# Notebook: a three-helix minibinder against a cyanophage beta-barrel protein

## The target and its site

The target was a cyanophage outer membrane protein-like beta-barrel domain-containing protein, and the sequence used may be only one domain of it. No binding was measured here: the structures and every verdict on binding are computer predictions.

Target sequence: MKKIALAALALTASATPAFAGPYVESKHEFKGTDEDFSKQVHQGRVGYEWKMGKASPYIEGGLGYSVPDGGEGETFTALEIGSKYKITDSFSAYAKYENIFQKDDTRDWKVELGTKYKF

The site had two parts. One was the target's N-terminal stretch, M1 to T12, largely greasy but with lysines at K2 and K3. The other was a broad face of strands, where Y48, W50, I59, L79, I81, Y97 and W109 offered hydrophobic and aromatic surface, with charged E80 and R107 among them.

The binder was an 85-residue minibinder that met this site with helix 1 and helix 3.

Starting design: QQQFFDDDDSDDAREAVAVTAVIIGRAILQQAIAEGGSPRALRQARDILRLARRLLEKVDDGDYDEINDAMQDFLRAFFRYRRDN

Predicted structure:
């Protein structure tokens, strides 16, 4: 399954690098199951995004605060790298790798791969 | 008994991200050279690229602690560069 990595490399390798555009982002999640609320998660992130033809690689870092229902809130930090790829007008993909640093020095990791096809 | 995605697809996604880091590192170094960066800025930019290449090496080994350390080293070097330049 190296076809996605090769496609990503070909798309980014064929583009002239451009200046990174800074951005800020906030994300607020309210999570539950059925009628039961279970927690809130709030994050502020800063990021840099390059435009390299059909690819938009990016880097993000940020801080978050997670509050479970009936529990104490906890802070965490986040670091992420990823890219979006417009493979064709109808088909796009993304890949990202995220670390979450908890207060107990636990490092949660997530690798995410997504595709979208428009009819 | 084939899943739609498996552990090999996860490894491919990590490799794609590591390749992306190398491309970002090259772009950063090229920009620092073009702007006539100080010796410190050039050293920092070269370190970012070196750490991106290290991340790419580590995703092939499959040790999650080493991959996470390499990712953190790369990202810390990037944010240090932005703070200083």

In the starting model, helix 1 ran along the N-terminal stretch and onto the strands, with V17 against the target's I81 and Y97 and I24 against its W50, P57 and I59. Helix 3 covered the strand face with F78, F79 and L75, while D65 and D69 formed salt bridges with the target's R107.

## Helix 3 over Y48 and Y97

The first mutant carried R82F, near the end of helix 3. In the parent, the binder's R82 lay against the target's Y48. Predicted binding verdict for R82F in the binder: worsened. The parent was kept. The model gave F82 no reliable position at the interface. Phenylalanine could in principle stack on a tyrosine, so the likelier problem was the loss of arginine's positive charge and polar end.

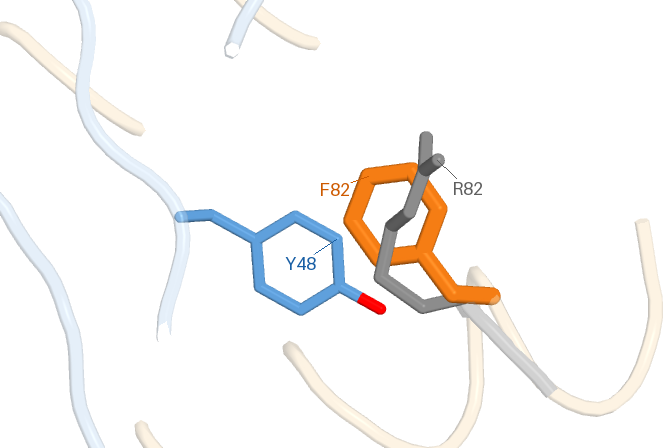
R82F in close-up, laid onto the earlier design's pose, with the old side chain gray, the new one orange and the target's Y48 blue. In every panel, a dashed line is a polar contact in that particular model; the description keeps to bonds found in a majority of the models.

The next mutation was M71L, in the middle of helix 3. The binder's M71 touched the target's E80, Y97, E98 and N99. The M71L variant was predicted to bind the target far better, and it became the new parent. L71 kept only the contact with Y97, while the binder's R14 gained one with the same tyrosine. Leucine is a compact, greasy partner for an aromatic ring, but a shorter contact list does not explain so large a predicted gain.

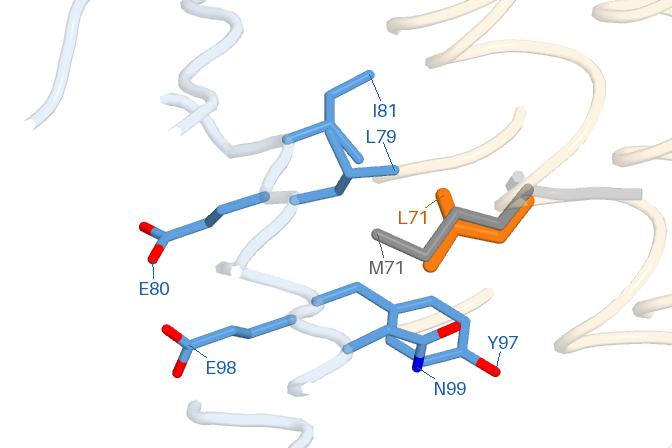
M71L in close-up, with the target's L79, E80, I81, Y97, E98 and N99.

## The start of helix 1 and its neighbors on helix 3

The third mutant combined D12E and R14E, both early in helix 1. The binder's D12 touched the target's M1 and K2, and its side chain hydrogen-bonded to the backbone of K2. R14 rested on the target's Y97 and V111. Predicted binding after D12E with R14E was much weaker, so the parent stayed. Neither glutamate could be placed with confidence. R14E swapped a positive charge for a negative one beside largely hydrophobic neighbors, a plausible source of trouble, though the pair was not separated.

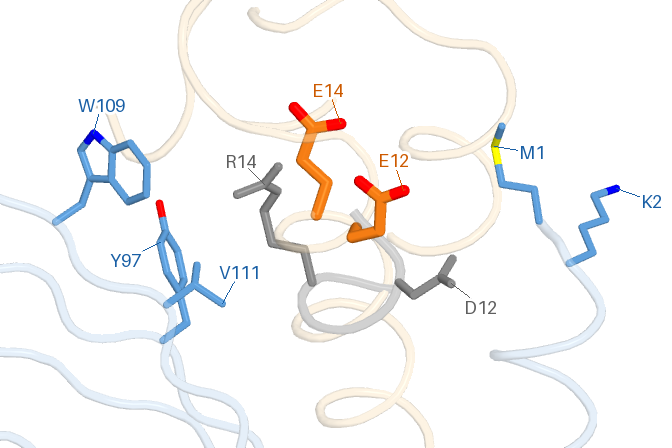
D12E and R14E in close-up, with the target's M1, K2, Y97, W109 and V111.

Next came D9L and Q31V, toward opposite ends of helix 1. The binder's D9 sat against the target's M1, and Q31 against its F19. Mutations D9L and Q31V drew a predicted binding call of strongly weakened relative to the parent, which was retained. No trustworthy contacts were modelled for either new residue. Both mutations replaced a polar side chain with a greasy one, and D9L also removed a negative charge close to the target's K2. Either could have contributed.

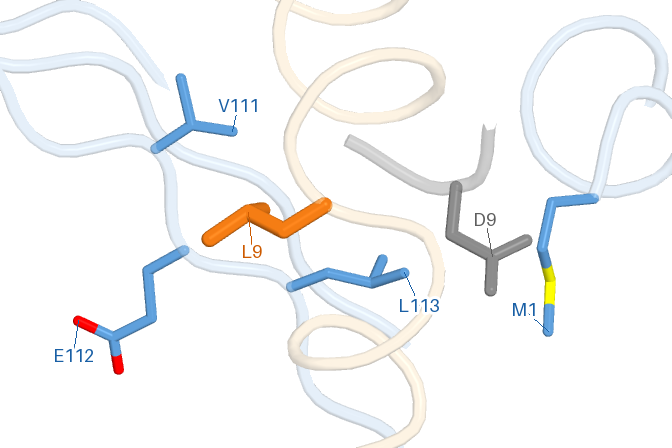
D9L in close-up, laid onto the earlier design's pose, with the target's M1, V111, E112 and L113.

The next mutant paired D12E with F74W on helix 3. D12 had the same contacts with the target's M1 and K2 as before, and the binder's F74 lay on the target's I59. The outcome of D12E plus F74W was a large predicted loss of binding to the target, and the parent was unchanged. The model was unsure where either side chain went. Glutamate keeps the charge of aspartate but is longer, and tryptophan is bulkier than phenylalanine, so size may have mattered at one position or both.

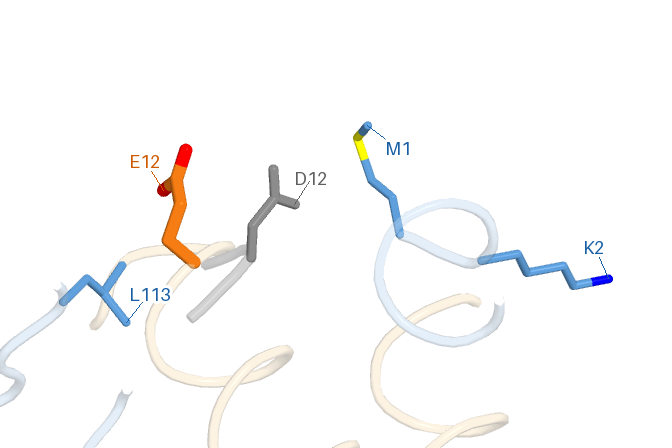
D12E in close-up, with the target's M1, K2 and L113.

R14K on helix 1 was then joined to Y64D, at the start of the contacting part of helix 3. The binder's R14 still touched the target's Y97 and V111, and Y64 packed against its W109. Predicted binding verdict for R14K with Y64D in the binder: greatly worsened. The parent was carried on. Neither replacement had a dependable placement. Lysine preserves the positive charge at 14, whereas aspartate puts a charge where an aromatic ring had met tryptophan. That makes Y64D the more natural suspect, but not a proven one.

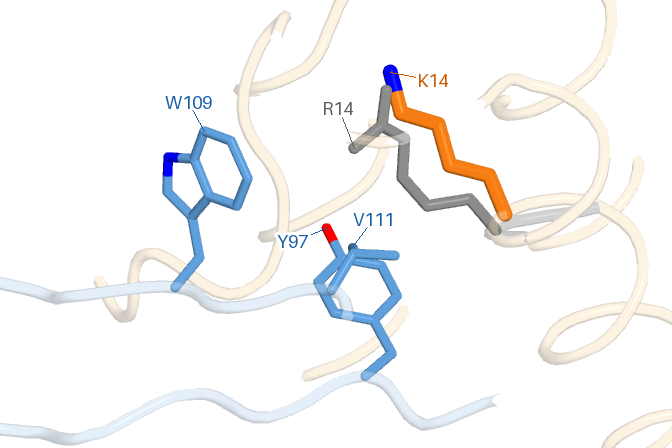
R14K in close-up, laid onto the earlier design's pose, with the target's Y97, W109 and V111.

The following mutant held A13I and N68W. On helix 1, the binder's A13 made only light contact with the target's A95, V111 and L113. On helix 3, N68 hydrogen-bonded to the target's Y97 and N99 and also lay against R107 and W109. The A13I, N68W variant was predicted to bind the target far worse, leaving the parent in place. The interface was not modelled with confidence at either position. Tryptophan lacks asparagine's amide and is much larger, which probably suited this polar spot poorly. A13I may also have played a part.

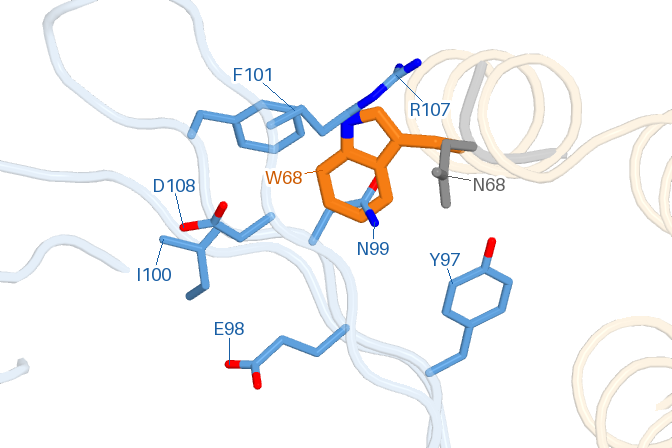
N68W in close-up, laid onto the earlier design's pose, with the target's Y97, E98, N99, I100, F101, R107 and D108.

Then Q30I and L75H were tried together. The binder's Q30, late in helix 1, grazed the target's P17, while L75 on helix 3 packed against its I59, L79 and E80. Predicted binding after Q30I with L75H was much weaker, and the parent held. Neither new side chain found a clear home in the model. Histidine is more polar than leucine and would be expected to fit less well against I59 and L79, though the effect of Q30I was not isolated.

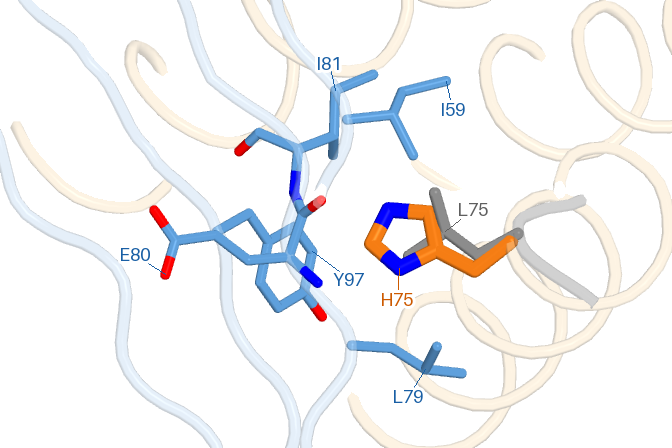
L75H in close-up, laid onto the earlier design's pose, with the target's I59, L79, E80, I81 and Y97.

## The end of helix 3, then Y97 from both helices

The next mutant returned to position 82 with R82K alone. As before, the binder's R82 lay on the target's Y48. The predicted binding call for R82K was unchanged relative to the parent, and the mutation was not carried forward. K82 stayed against Y48. Lysine shares arginine's positive charge and long, flexible chain, which probably let it stand in.

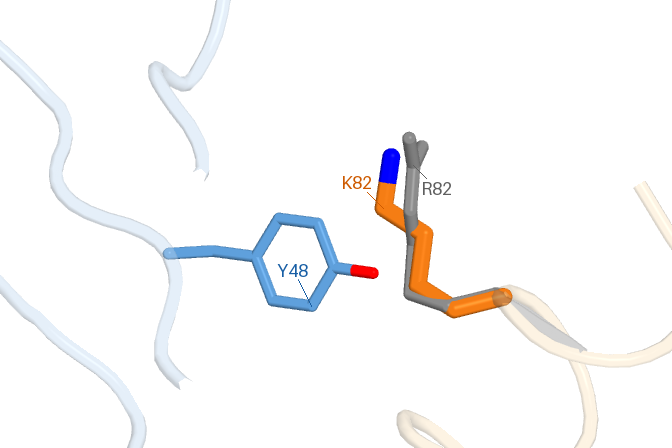
R82K in close-up, with the target's Y48.

L71F and F79I, both on helix 3, followed as a pair. The binder's L71 touched the target's Y97, and F79 reached Y48, I59, E60, G61 and L79. The outcome of L71F plus F79I was a large predicted loss of binding to the target, so the parent remained. Confidence in both placements was lacking. F79I removed an aromatic ring from a position with many contacts, while L71F added bulk at Y97. The result could reflect either.

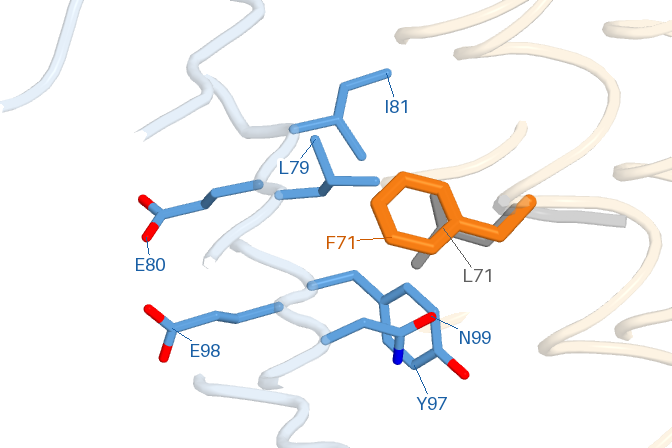
L71F in close-up, with the target's L79, E80, I81, Y97, E98 and N99.

The next mutant carried R14Q on helix 1 and F74M on helix 3. The binder's R14 touched the target's Y97 and V111, and F74 sat on its I59. Predicted binding verdict for R14Q with F74M in the binder: improved. This mutant became the parent. Q14 kept both of the old contacts, and M74 only brushed I59. Elsewhere, the binder's N68 gained contact with Y97 and L75 with I81. Glutamine's uncharged chain may be easier to bury beside Y97 and V111, but the gain belongs to the pair.

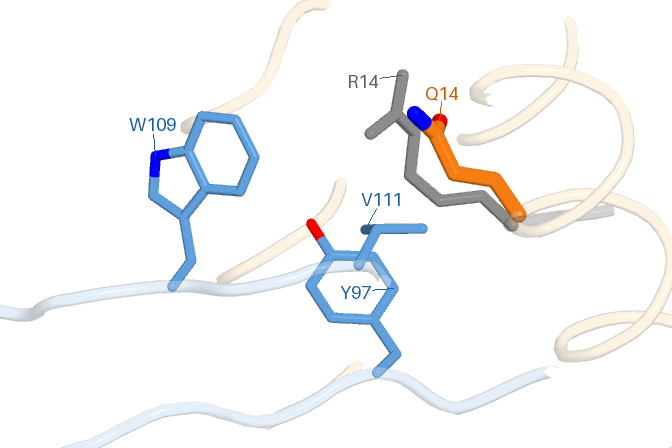
R14Q in close-up, with the target's Y97, W109 and V111.

## Across W109, L79 and the N-terminal end

V19A on helix 1 was combined with Y64D on helix 3. The binder's V19 packed against the target's L9, and Y64 against its W109. The V19A, Y64D variant was predicted to bind the target worse, and the parent was retained. A19 still met L9, but D64 made only slight contact with W109, while the binder's I23 gained a contact with the target's A13. The weakened aromatic contact at W109 offers a reasonable explanation, with some doubt left by V19A.

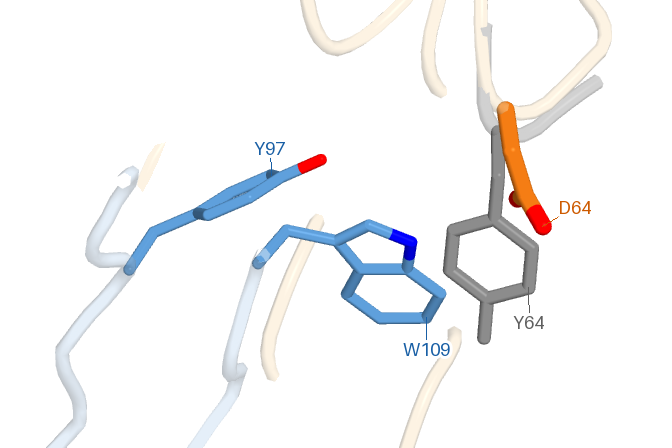
Y64D in close-up, with the target's Y97 and W109.

The next pair was N68L and L75S on helix 3. The binder's N68 hydrogen-bonded to the target's Y97 and N99 and packed on Y97, R107 and W109, while L75 lay against I59, L79, E80 and I81. Predicted binding after N68L with L75S was much weaker, and the parent was kept. Neither residue could be located reliably. The two mutations inverted the local chemistry, putting a greasy side chain where a polar one had bonded and a small polar one where leucine had packed.

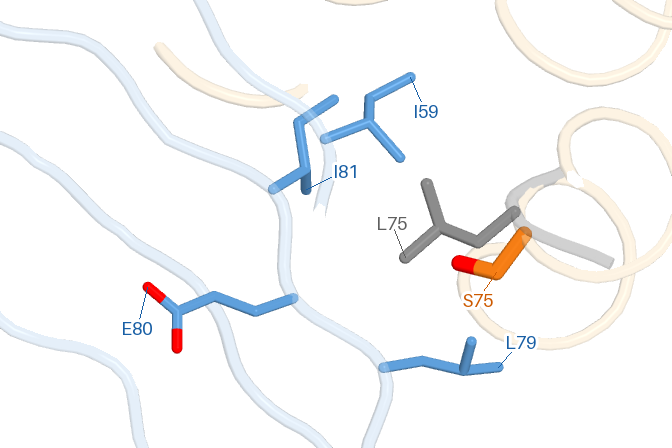
L75S in close-up, laid onto the earlier design's pose, with the target's I59, L79, E80 and I81.

D9N on helix 1 and F79Y on helix 3 came next. The binder's D9 now made only light contact with the target's L113, and F79 still spanned Y48, I59, E60, G61 and L79. D9N and F79Y drew a predicted binding call of strongly weakened relative to the parent, which stood. The modelled contacts of both were too uncertain to read. D9N gave up a negative charge, and F79Y kept the ring but added a polar hydroxyl. Nothing here tells the two apart.

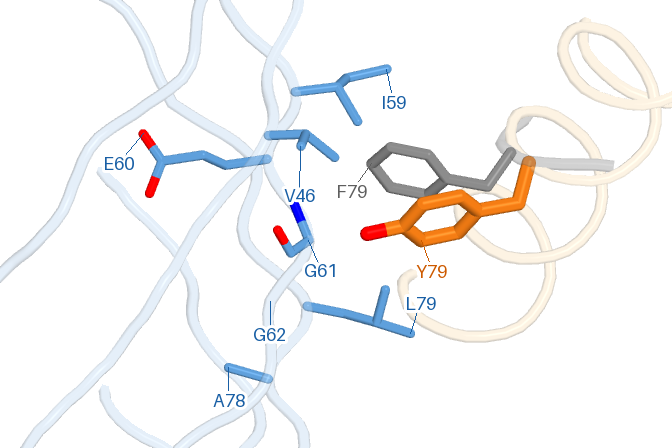
F79Y in close-up, laid onto the earlier design's pose, with the target's V46, I59, E60, G61, G62, A78 and L79.

## The middle of helix 1 and the rim of the site

V17A was made alone, in the middle of helix 1. The binder's V17 packed against the target's I81, A95, K96 and Y97. The outcome of V17A was a large predicted loss of binding to the target, and the parent was unchanged. The model no longer held the residue in a confident position. Alanine is smaller and offers less hydrophobic surface, probably too little to fill the space beside I81 and Y97.

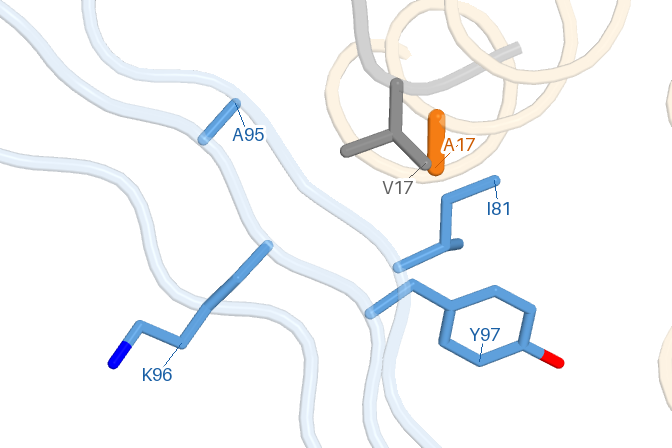
V17A in close-up, with the target's I81, A95, K96 and Y97.

R82K was then repeated on the newer parent, where the binder's R82 again lay on the target's Y48. Predicted binding verdict for R82K in the binder: steady. The parent kept its arginine. K82 held the Y48 contact, although the binder's D12 lost its packing on the target's K2. The shared positive charge again seemed enough.

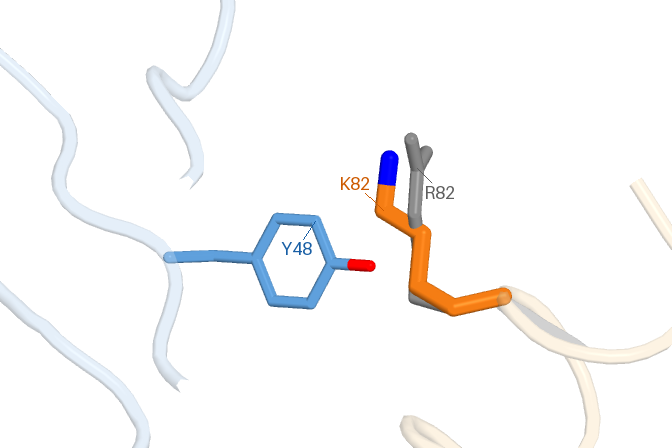
R82K on the newer parent in close-up, with the target's Y48.

D8P, near the start of helix 1, was paired with I67M on helix 3. The binder's D8 had no steady contact with the target, and I67 packed on its Y97. The D8P, I67M variant was predicted to bind the target about as well, and it was not carried forward. P8 lightly touched M1, and M67 made a hydrogen bond to Y97 through its own backbone. The binder's D12 gained contacts with the target's I4, and E15 with K2. Against that, Q14 and N68 lost Y97, and Q31 lost F19. These changes may have offset one another.

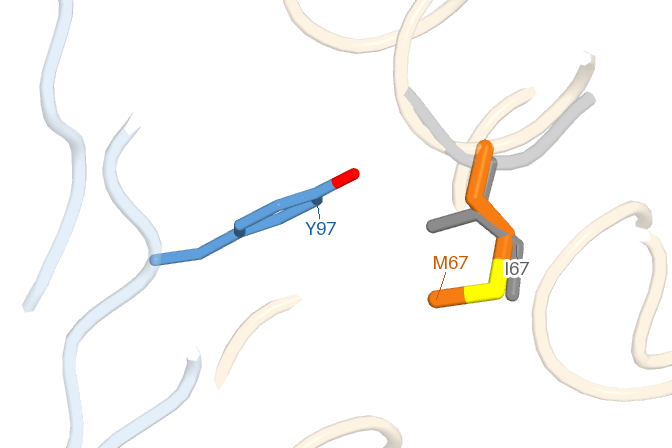
I67M in close-up, with the target's Y97.

The next mutant joined I23A on helix 1 to Q72T on helix 3. The binder's I23 packed against the target's T12 and M52. Q72 hydrogen-bonded to R107 and packed on F101. Predicted binding after I23A with Q72T was much stronger, and this mutant became the parent. A23 kept both contacts. T72 hydrogen-bonded to N99 as well as R107 and still met F101. The binder's D12 gained side-chain hydrogen bonds to the backbone of the target's K3 and I4, while Q31 lost F19. The extra polar contacts may have helped, but neither mutation was tested alone.

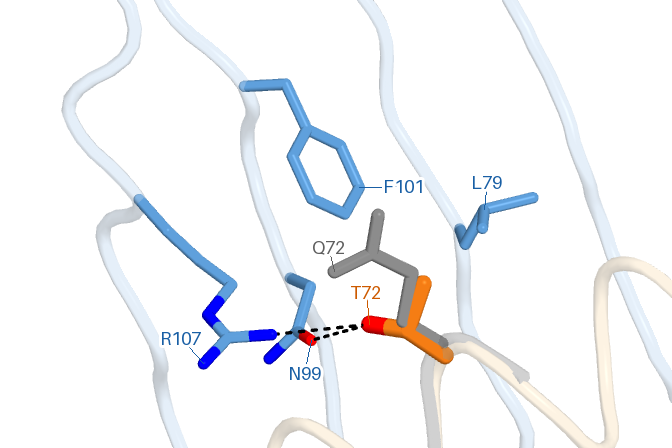
Q72T in close-up, with the target's L79, N99, F101 and R107.

## The finished design

The best design was this last parent, which carried R14Q, I23A, M71L, Q72T and F74M. It was predicted to bind far better than the starting design, through an interface modelled with confidence.

Final design: QQQFFDDDDSDDAQEAVAVTAVAIGRAILQQAIAEGGSPRALRQARDILRLARRLLEKVDDGDYDEINDALTDMLRAFFRYRRDN

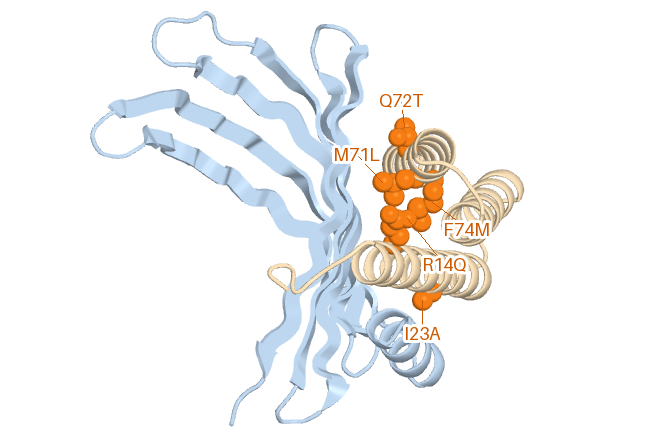
The whole final complex, with the target pale blue, the binder pale orange and the side chains that differ from the start shown as orange spheres.

## What this target wants from a binder

The predictions favored a greasy core facing the strands. The clearest evidence was at V17, where trimming to alanine alone brought a large predicted loss, and at position 71, where leucine alone was strongly preferred to methionine. L75 and F79 probably belong to the same core: polar replacements at 75, and isoleucine or tyrosine at 79, appeared only in mutants with large predicted losses, always beside a second mutation. I24, I28 and F78 also packed on this face but were never varied.

Around that core, the predictions favored matched polar groups. Position 82 wanted a positive charge near Y48, with lysine as good as arginine and phenylalanine worse. N68 seemed to need its small amide near Y97 and N99, and threonine at 72 served well near N99 and R107. Y64 appeared to want its ring against W109, since aspartate there accompanied two predicted losses. On helix 1, aspartate looked safest at 9 and 12, close to the target's N-terminal end, although no change at either was tested alone.

Glutamine at 14, methionine at 74 and alanine at 23 came in with predicted gains, but always in company, so their separate worth is open. The predictions advise against shrinking V17, placing polar groups against I59 and L79, putting greasy bulk at 68, and giving up the positive charge at 82.